The starting design is an 87-residue helical minibinder directed at a putative zinc ribbon domain-containing protein from Methanococcoides.

Target sequence: MDMKEFEGMVFCQSCGMPLGKDEDFGTNADGIKNDEYCLYCYQTGKFTQPDITLEEMIEQTSKAIDKEGVMSLEEAKELSQQNIPKLKRWK

Starting binder: NKILEAKRLFYKLILLVKNGEDISEMIDELINFIKKLKIDSRAKRFIIRGLERIKNAKKDKSKDIVMMRLNMLMNVLVEAIEKAEAQ

Predicted complex (target, then binder):
Amino acid sequence: MDMKEFEGMVFCQSCGMPLGKDEDFGTNADGIKNDEYCLYCYQTGKFTQPDITLEEMIEQTSKAIDKEGVMSLEEAKELSQQNIPKLKRWK
Amino acid sequence: NKILEAKRLFYKLILLVKNGEDISEMIDELINFIKKLKIDSRAKRFIIRGLERIKNAKKDKSKDIVMMRLNMLMNVLVEAIEKAEAQ
């Protein structure tokens, strides 16, 4: 088993969305791609929602999952609550 | 070992979703792996239910949301394995 099996998907350290293409990444103040955050969360060296709380981010993520109609809001919230607080932004 | 195998199975599944490939067999394999684990029963049921919903979803709009859900389920499983091994 080597590093290639875990060389992987990068997930936004603010909201948890996958970052598969260069255009999915946010940008630093100098315009260079930020390797940790997505374009919806981080632009030009700043978070797009700088005052959003951890609880509000959990709620946003839960609603995004629930909107797909695949699982209940309660299940989506449980999943988000166990994951979002562990992302770099929220530590 | 169990954590490494769990991650391998989940990453394989996430890549299938990204590539638009059929996921049914990989989900079944992952569920069978999870069923054999000695982890908290509530966590086990929660993870398996999440995988079954992904397997049976015919109206998924977004690969990115499915990939995010799979990554989150993987993290729940890894934590459940860690807690079980700490006992």

The binder's fourth helix lies along the target, setting M68 against target G16, M17, T61 and I65, and M72 against target L79, N83 and I84. The third helix brings F46 to target E78 and L79 and pairs arginines with target E75 and E78. The first helix reaches the target's N-terminal stretch.

All structures and outcomes here are computed, not measured, with each change judged by how a structure prediction rates the interface. Every round modifies the parent, the best design up to that point, and replacements always refer to the binder.

## Round 1: Y11E and I54V

If Y11E and I54V are engineered into this binder, the target is predicted to find it a looser partner. In the first helix, Y11 rests against target F6, whereas glutamate only grazes target E7. An acid may be unwelcome beside target E5 and E7, though I54V, at a position with no lasting contact, could also contribute. The parent stays.

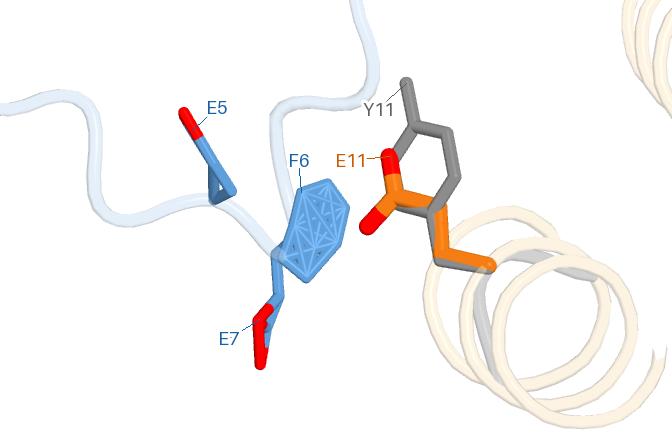
Y11E near target E5, F6 and E7, with the old side chain in gray, the new one in orange and target residues in blue. In every panel, a dashed line is a polar contact in that particular model; the text follows the consensus of the predictions, so the two can differ.

## Round 2: R8I and F46E

The R8I/F46E variant performs far worse than the parent in the prediction and is dropped. It finds no reliable placement, so its contacts cannot be read. In the parent, R8 meets target M1 and F46 covers target E78 and L79. Exchanging that ring for a negative charge beside the target's glutamates is a plausible cause.

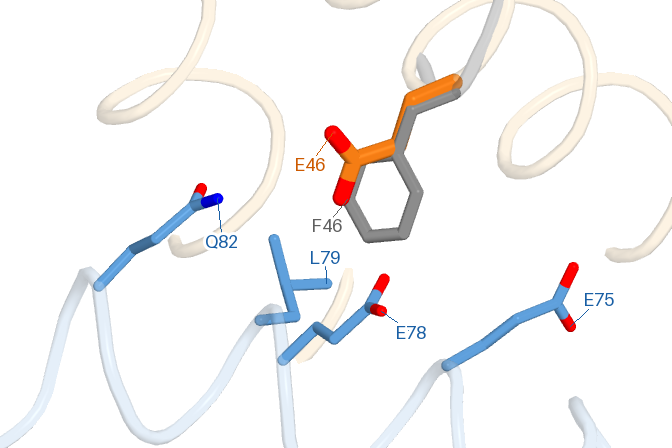
F46E with target E75, E78, L79 and Q82.

## Round 3: M68L, M72F and V76I

According to the prediction, M68L, M72F and V76I make the binder better at holding the target, and this variant becomes the parent. All three lie in the fourth helix. F72 retains methionine's contacts with target L79, N83 and I84, including the backbone hydrogen bond to N83, and adds G16 and S80. L68 stays against target G16, M17 and I65, and I76 against target Q82. Less flexible hydrophobic side chains may fill this surface better, but their individual shares are unknown.

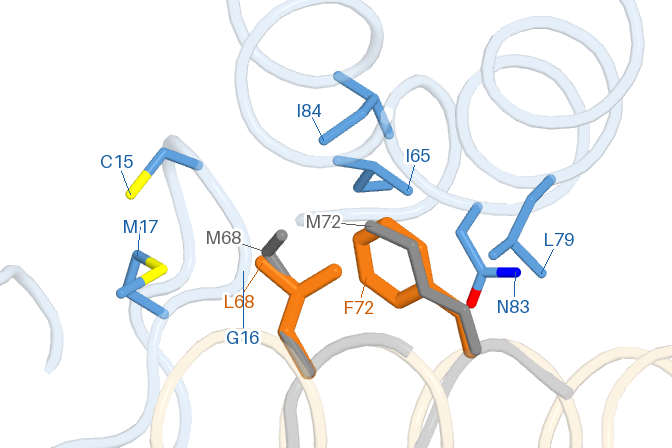
M72F and M68L among target C15, G16, M17, I65, L79, N83 and I84.

## Round 4: N71M and E79D

With N71M and E79D, the binder is expected to be a much looser partner, and neither is adopted. In the parent's fourth helix, N71 lies against target F11 and E79 forms a salt bridge with target K86. The variant has no dependable modelled pose to show what goes amiss.

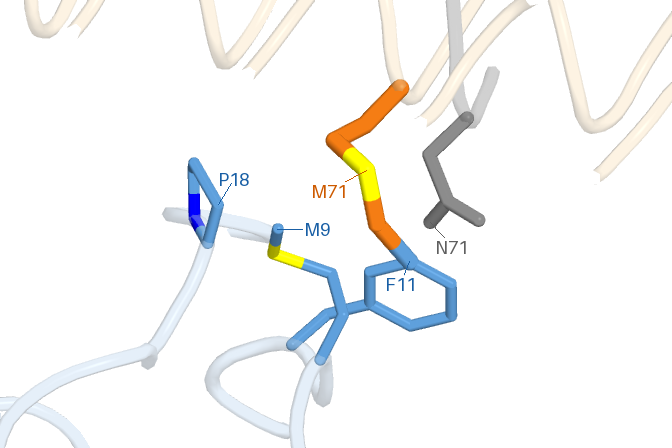
N71M beside target M9, F11 and P18.

## Round 5: R69I and E79D

The R69I/E79D variant outperforms the parent in the prediction, and both replacements are carried forward. R69 lies among target I65, M71 and L79; isoleucine keeps these neighbors and adds V70. A compact, uncharged side chain plausibly suits so hydrophobic a patch. The shorter D79 gives up the salt bridge to target K86, which thus seems dispensable. Its presence here also casts suspicion on N71M in round 4.

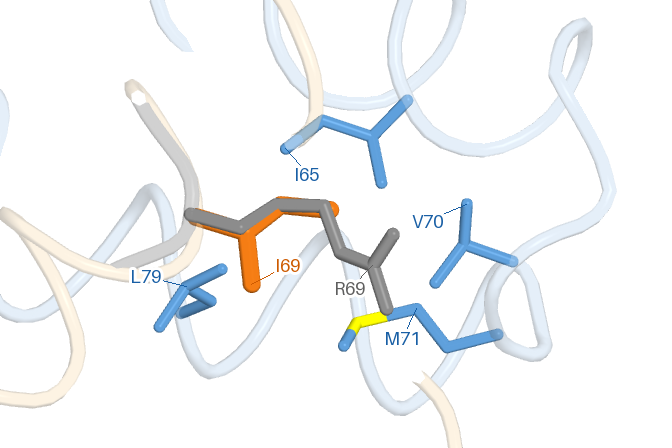
R69I among target I65, V70, M71 and L79.

## Round 6: S62H and D64V

S62H and D64V are predicted to make the binder worse at holding the target, so the parent stands. In the loop before the fourth helix, H62 still hydrogen-bonds to target E68, but no longer through the backbone as S62 does. V64 touches target M17 and P18 just as aspartate does, while binder I65 loses target M17. The start of the helix may be sitting less snugly.

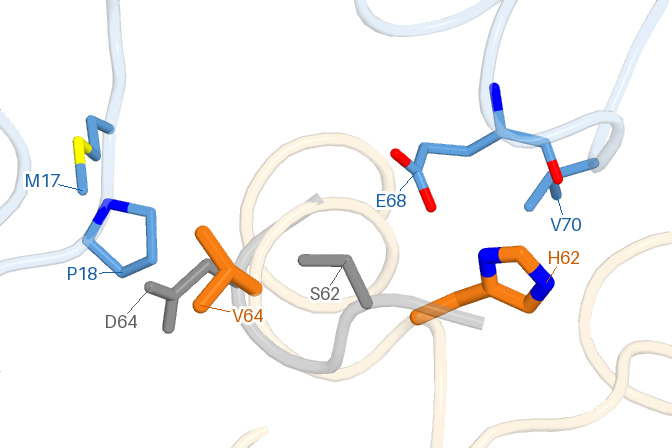
D64V and S62H with target M17, P18, E68 and V70.

## Round 7: R8K, Y11T and L73V

Given R8K, Y11T and L73V, the target is predicted to find the binder an essentially unchanged partner. T11 trades tyrosine's contacts with target F6 and M9 for a glancing one with E5, and V73 hardly reaches target L79, which leucine contacts. K8 brushes target F6, where R8 now has no persistent contact. Neither the ring at 11 nor leucine's reach at 73 seems essential. The parent is retained.

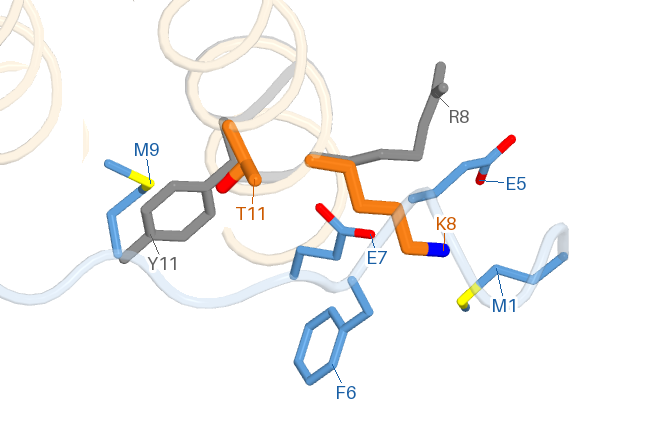
Y11T and R8K near target M1, E5, F6, E7 and M9.

## Round 8: R8D, I14S and L68I

In the prediction, the R8D/I14S/L68I variant falls below the parent and is set aside. D8 makes no lasting contact, and S14 keeps target M9 but loses F11. I68 holds target G16 and M17 and gains P18, while leaving T61 and I65. Isoleucine's branch near the backbone may fit less well than leucine's, although the lost hydrophobic surface at 14 could matter as much.

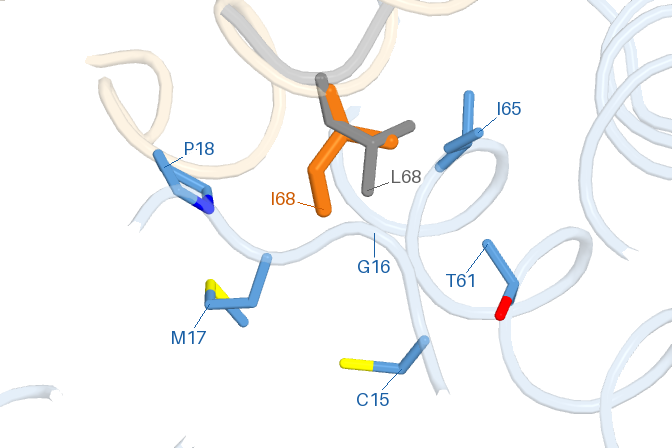
L68I with target C15, G16, M17, P18, T61 and I65.

## Round 9: Y11A, M67W and F72L

By the prediction, Y11A, M67W and F72L leave the binder far worse at holding the target, and all are discarded. A11 no longer reaches target F6 or M9, and L72 loses G16, S80 and I84. W67 extends from target P18 to F11 and G20, while binder I14, L15 and D64 each lose a contact with that loop region. An underfilled site at 72 and crowding at 67 are both plausible.

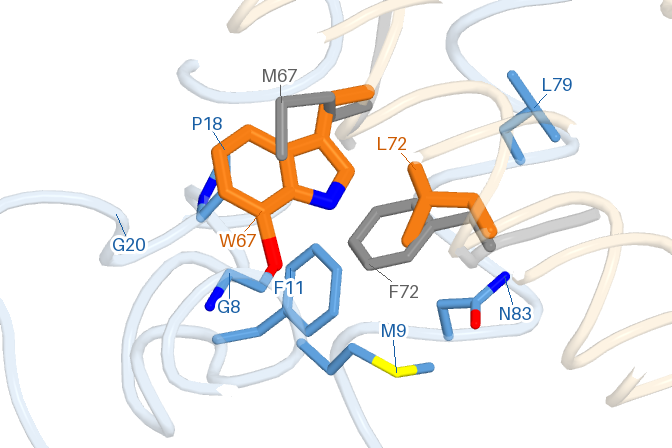
F72L and M67W with target G8, M9, F11, P18, G20, L79 and N83.

## Round 10: R8K and V66I

If R8K and V66I are introduced, the target should find the binder much the same partner, as modelled. K8 reaches target M3, and I66, in the fourth helix, reaches target V70, where neither original residue has a stable contact. These additions seem peripheral, and the parent is kept.

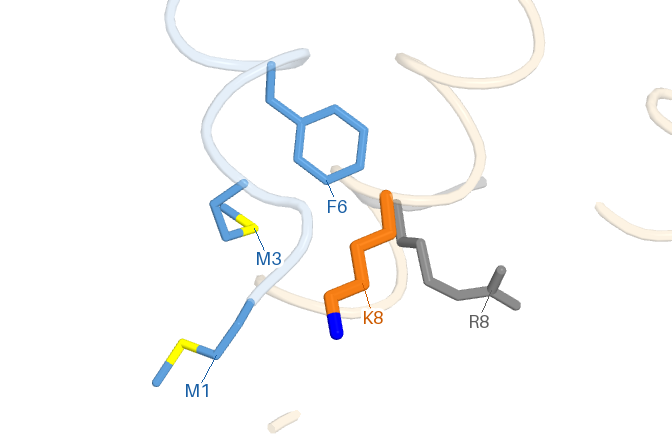
R8K near target M1, M3 and F6.

## Round 11: R53D and I54V

The R53D/I54V variant is predicted to perform on par with the parent, which remains in place. In the third helix, D53 keeps target M71, loses V70 and turns a salt bridge with target E75 into a meeting of like charges. V54, like isoleucine, only skims target V70. The contacts do not explain this tolerance, though new ones from binder R49 and A57 may compensate.

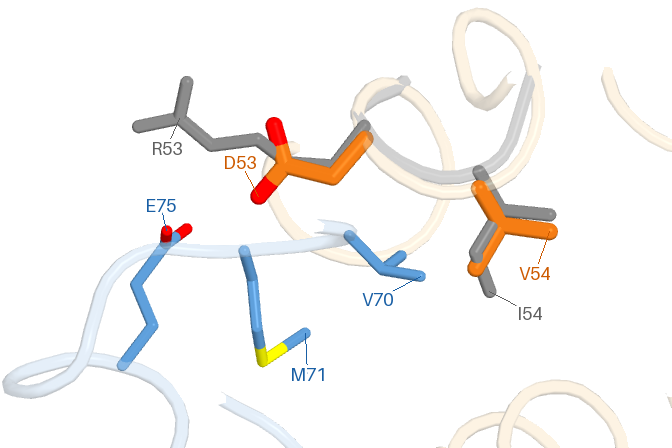
R53D and I54V beside target V70, M71 and E75.

## Round 12: S62N and M67L

According to the prediction, S62N and M67L make the binder no better or worse at holding the target. N62 preserves the backbone hydrogen bond to target E68, and L67 takes over methionine's contact with target P18. These conserved roles may explain the result, despite first-helix contacts lost at target M9 and F11. Neither replacement is kept.

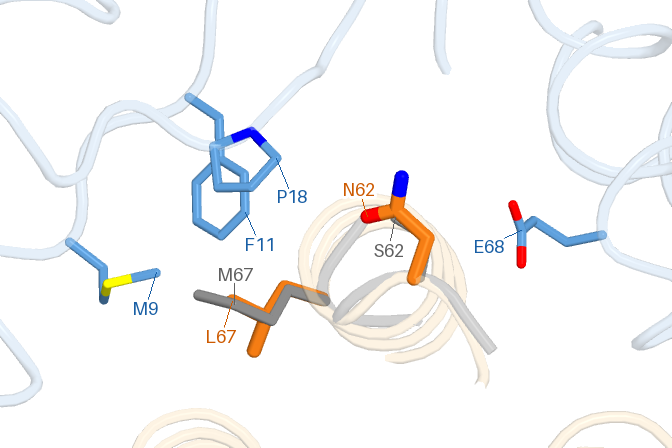
M67L and S62N with target M9, F11, P18 and E68.

## Round 13: R49Y, K61I and F72W

With R49Y, K61I and F72W, the target's predicted partner is about as tight as before, and the parent continues. Y49 forfeits the salt bridge to target E75. I61 stays against target E68 and V70 without lysine's hydrogen bond to the E68 backbone. W72 keeps all of phenylalanine's contacts and adds target T61, suggesting room for a larger ring, though gains and losses may cancel.

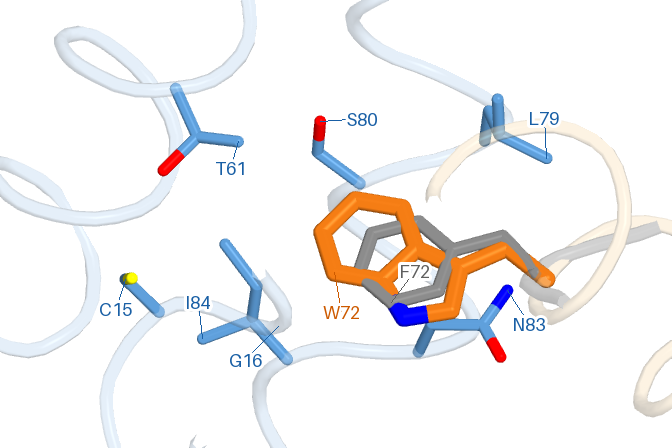
F72W among target C15, G16, T61, L79, S80, N83 and I84.

## Round 14: F46N, K61Y and L68Y

The F46N/K61Y/L68Y variant fares far worse than the parent in the prediction and goes no further. N46 leaves target E75 and L79 and scarcely meets E78, while Y61 has only a faint contact with target E68. Y68 hydrogen-bonds to target T61 and the C15 backbone but loses I65, and binder D64 and I65 lose target M17. The new polar bonds apparently cannot repay the lost packing.

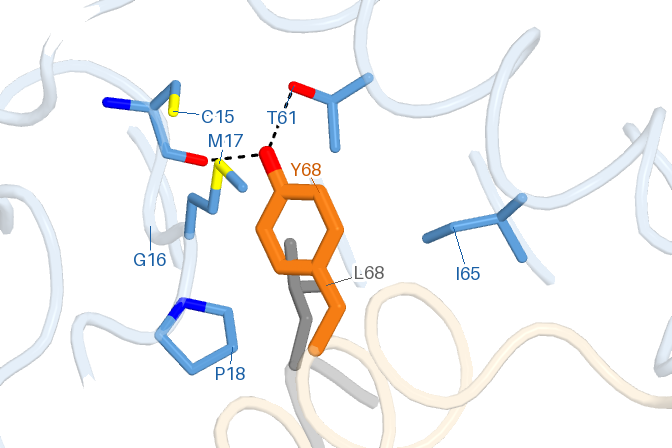
L68Y with target C15, G16, M17, P18, T61 and I65.

## Round 15: L4K and Y11K

L4K and Y11K make no clear difference to the binder's predicted hold, and are not adopted. Position 4 has no regular contact either way. K11 keeps target F6 and exchanges M9 for M3, so lysine's long hydrocarbon stem can probably stand in for the ring.

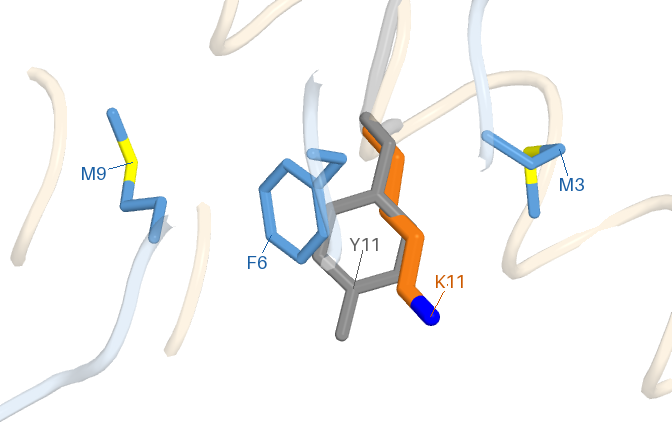
Y11K beside target M3, F6 and M9.

## Round 16: F46I and R53K

If F46I and R53K are built in, the target is expected to find an equivalent partner, so the parent stays. K53 loses target V70 but preserves the M71 contact and the E75 salt bridge. I46 retains only target E78. Since the variants with glutamate or asparagine here fare so poorly, hydrophobic character at 46 may count for more than the ring itself.

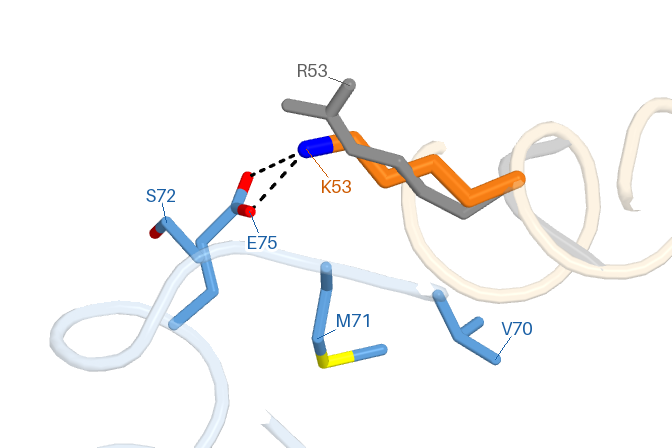
R53K with target V70, M71, S72 and E75.

## Round 17: L4M, M67S and N71K

The L4M/M67S/N71K variant is predicted to perform worse than the parent and is left behind. M4 stays clear of the target, and S67 still touches target P18. K71 reaches target P18 as well as F11, while binder I14 shifts from F11 to P18. Together with round 4, this hints that long side chains fit poorly at 71, although the smaller, polar S67 may share responsibility.

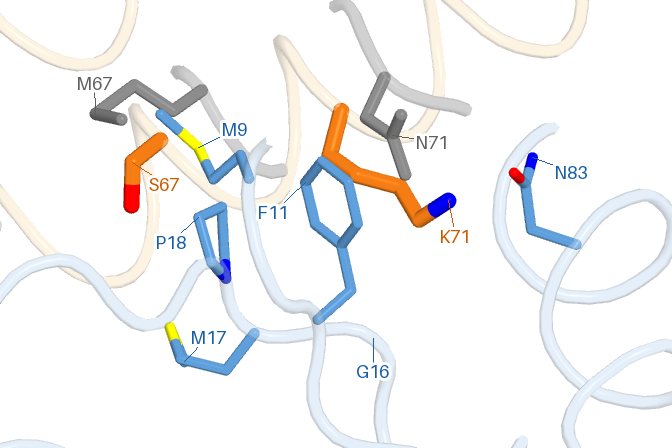
N71K and M67S with target M9, F11, G16, M17, P18 and N83.

## Round 18: Y11K and I14M

According to the prediction, Y11K and I14M leave the binder's hold about the same. K11 reproduces tyrosine's contacts with target F6 and M9, and M14 reproduces isoleucine's with target M9 and F11. This edge seems to accept various side chains with enough nonpolar surface. The parent is unchanged.

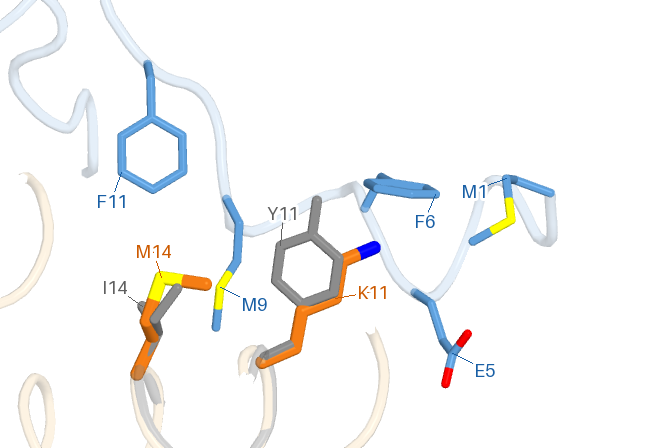
Y11K and I14M near target M1, E5, F6, M9 and F11.

## Round 19: L15R, R53V and I69Y

With L15R, R53V and I69Y, the target is predicted to find a far looser partner, and the parent is retained. R15 keeps target M9 and adds a hydrogen bond to the E5 backbone. V53 keeps target V70 but loses M71 and the E75 salt bridge, a bond that round 11 suggests is expendable. Y69 loses target I65, and binder L73 loses target L79. The ring may be too bulky for this patch, though its effect is not isolated.

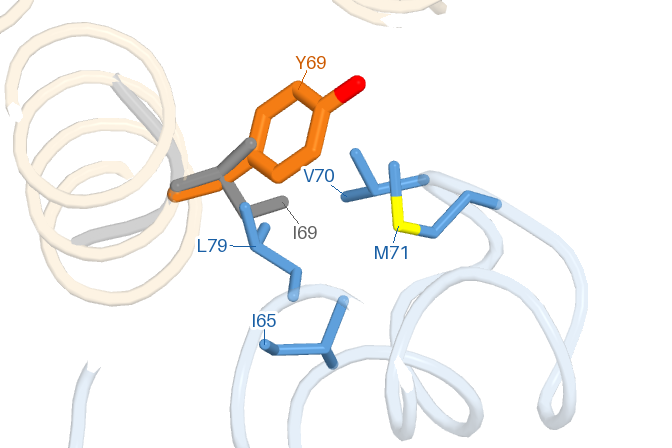
I69Y among target I65, V70, M71 and L79.

## What the target asks of a binder

The best design comes from round 5 and carries M68L, R69I, M72F, V76I and E79D. Its modelled interface is confident and ranks far above that of the starting design.

Final binder: NKILEAKRLFYKLILLVKNGEDISEMIDELINFIKKLKIDSRAKRFIIRGLERIKNAKKDKSKDIVMLILNFLMNILVDAIEKAEAQ

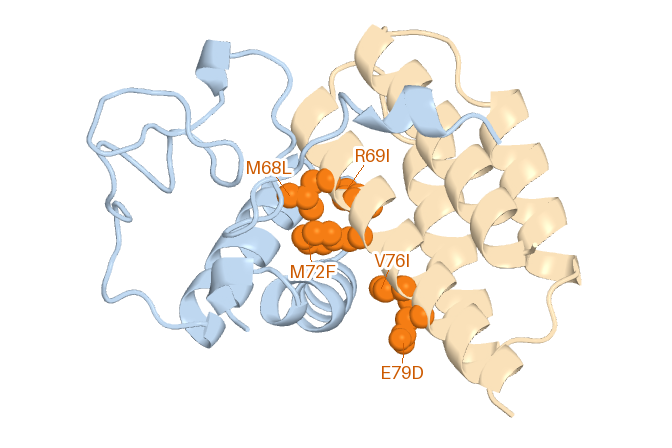
The final complex, with the target in pale blue, the binder in pale orange and side chains that differ from the start as orange spheres.

The predictions favor a hydrophobic face on the binder's fourth helix, with the caution that every replacement was tried in company. They favor leucine at 68 against target G16, M17, T61 and I65, isoleucine at 69 against target I65, V70, M71 and L79, and a large aromatic at 72 reaching from target G16 to I84. Around this core, they favor isoleucine at 76, a hydrophobic residue at 46, methionine or leucine at 67, asparagine at 71, and serine or asparagine at 62, preserving the backbone hydrogen bond to target E68.

The individual salt bridges to target E75 and K86 appear negotiable, as does much of the first helix. Designs fare worse in the predictions when they carry tyrosine at 68 or 69, isoleucine at 68, leucine at 72, a long side chain at 71, an acid at 11, or a polar or acidic residue at 46.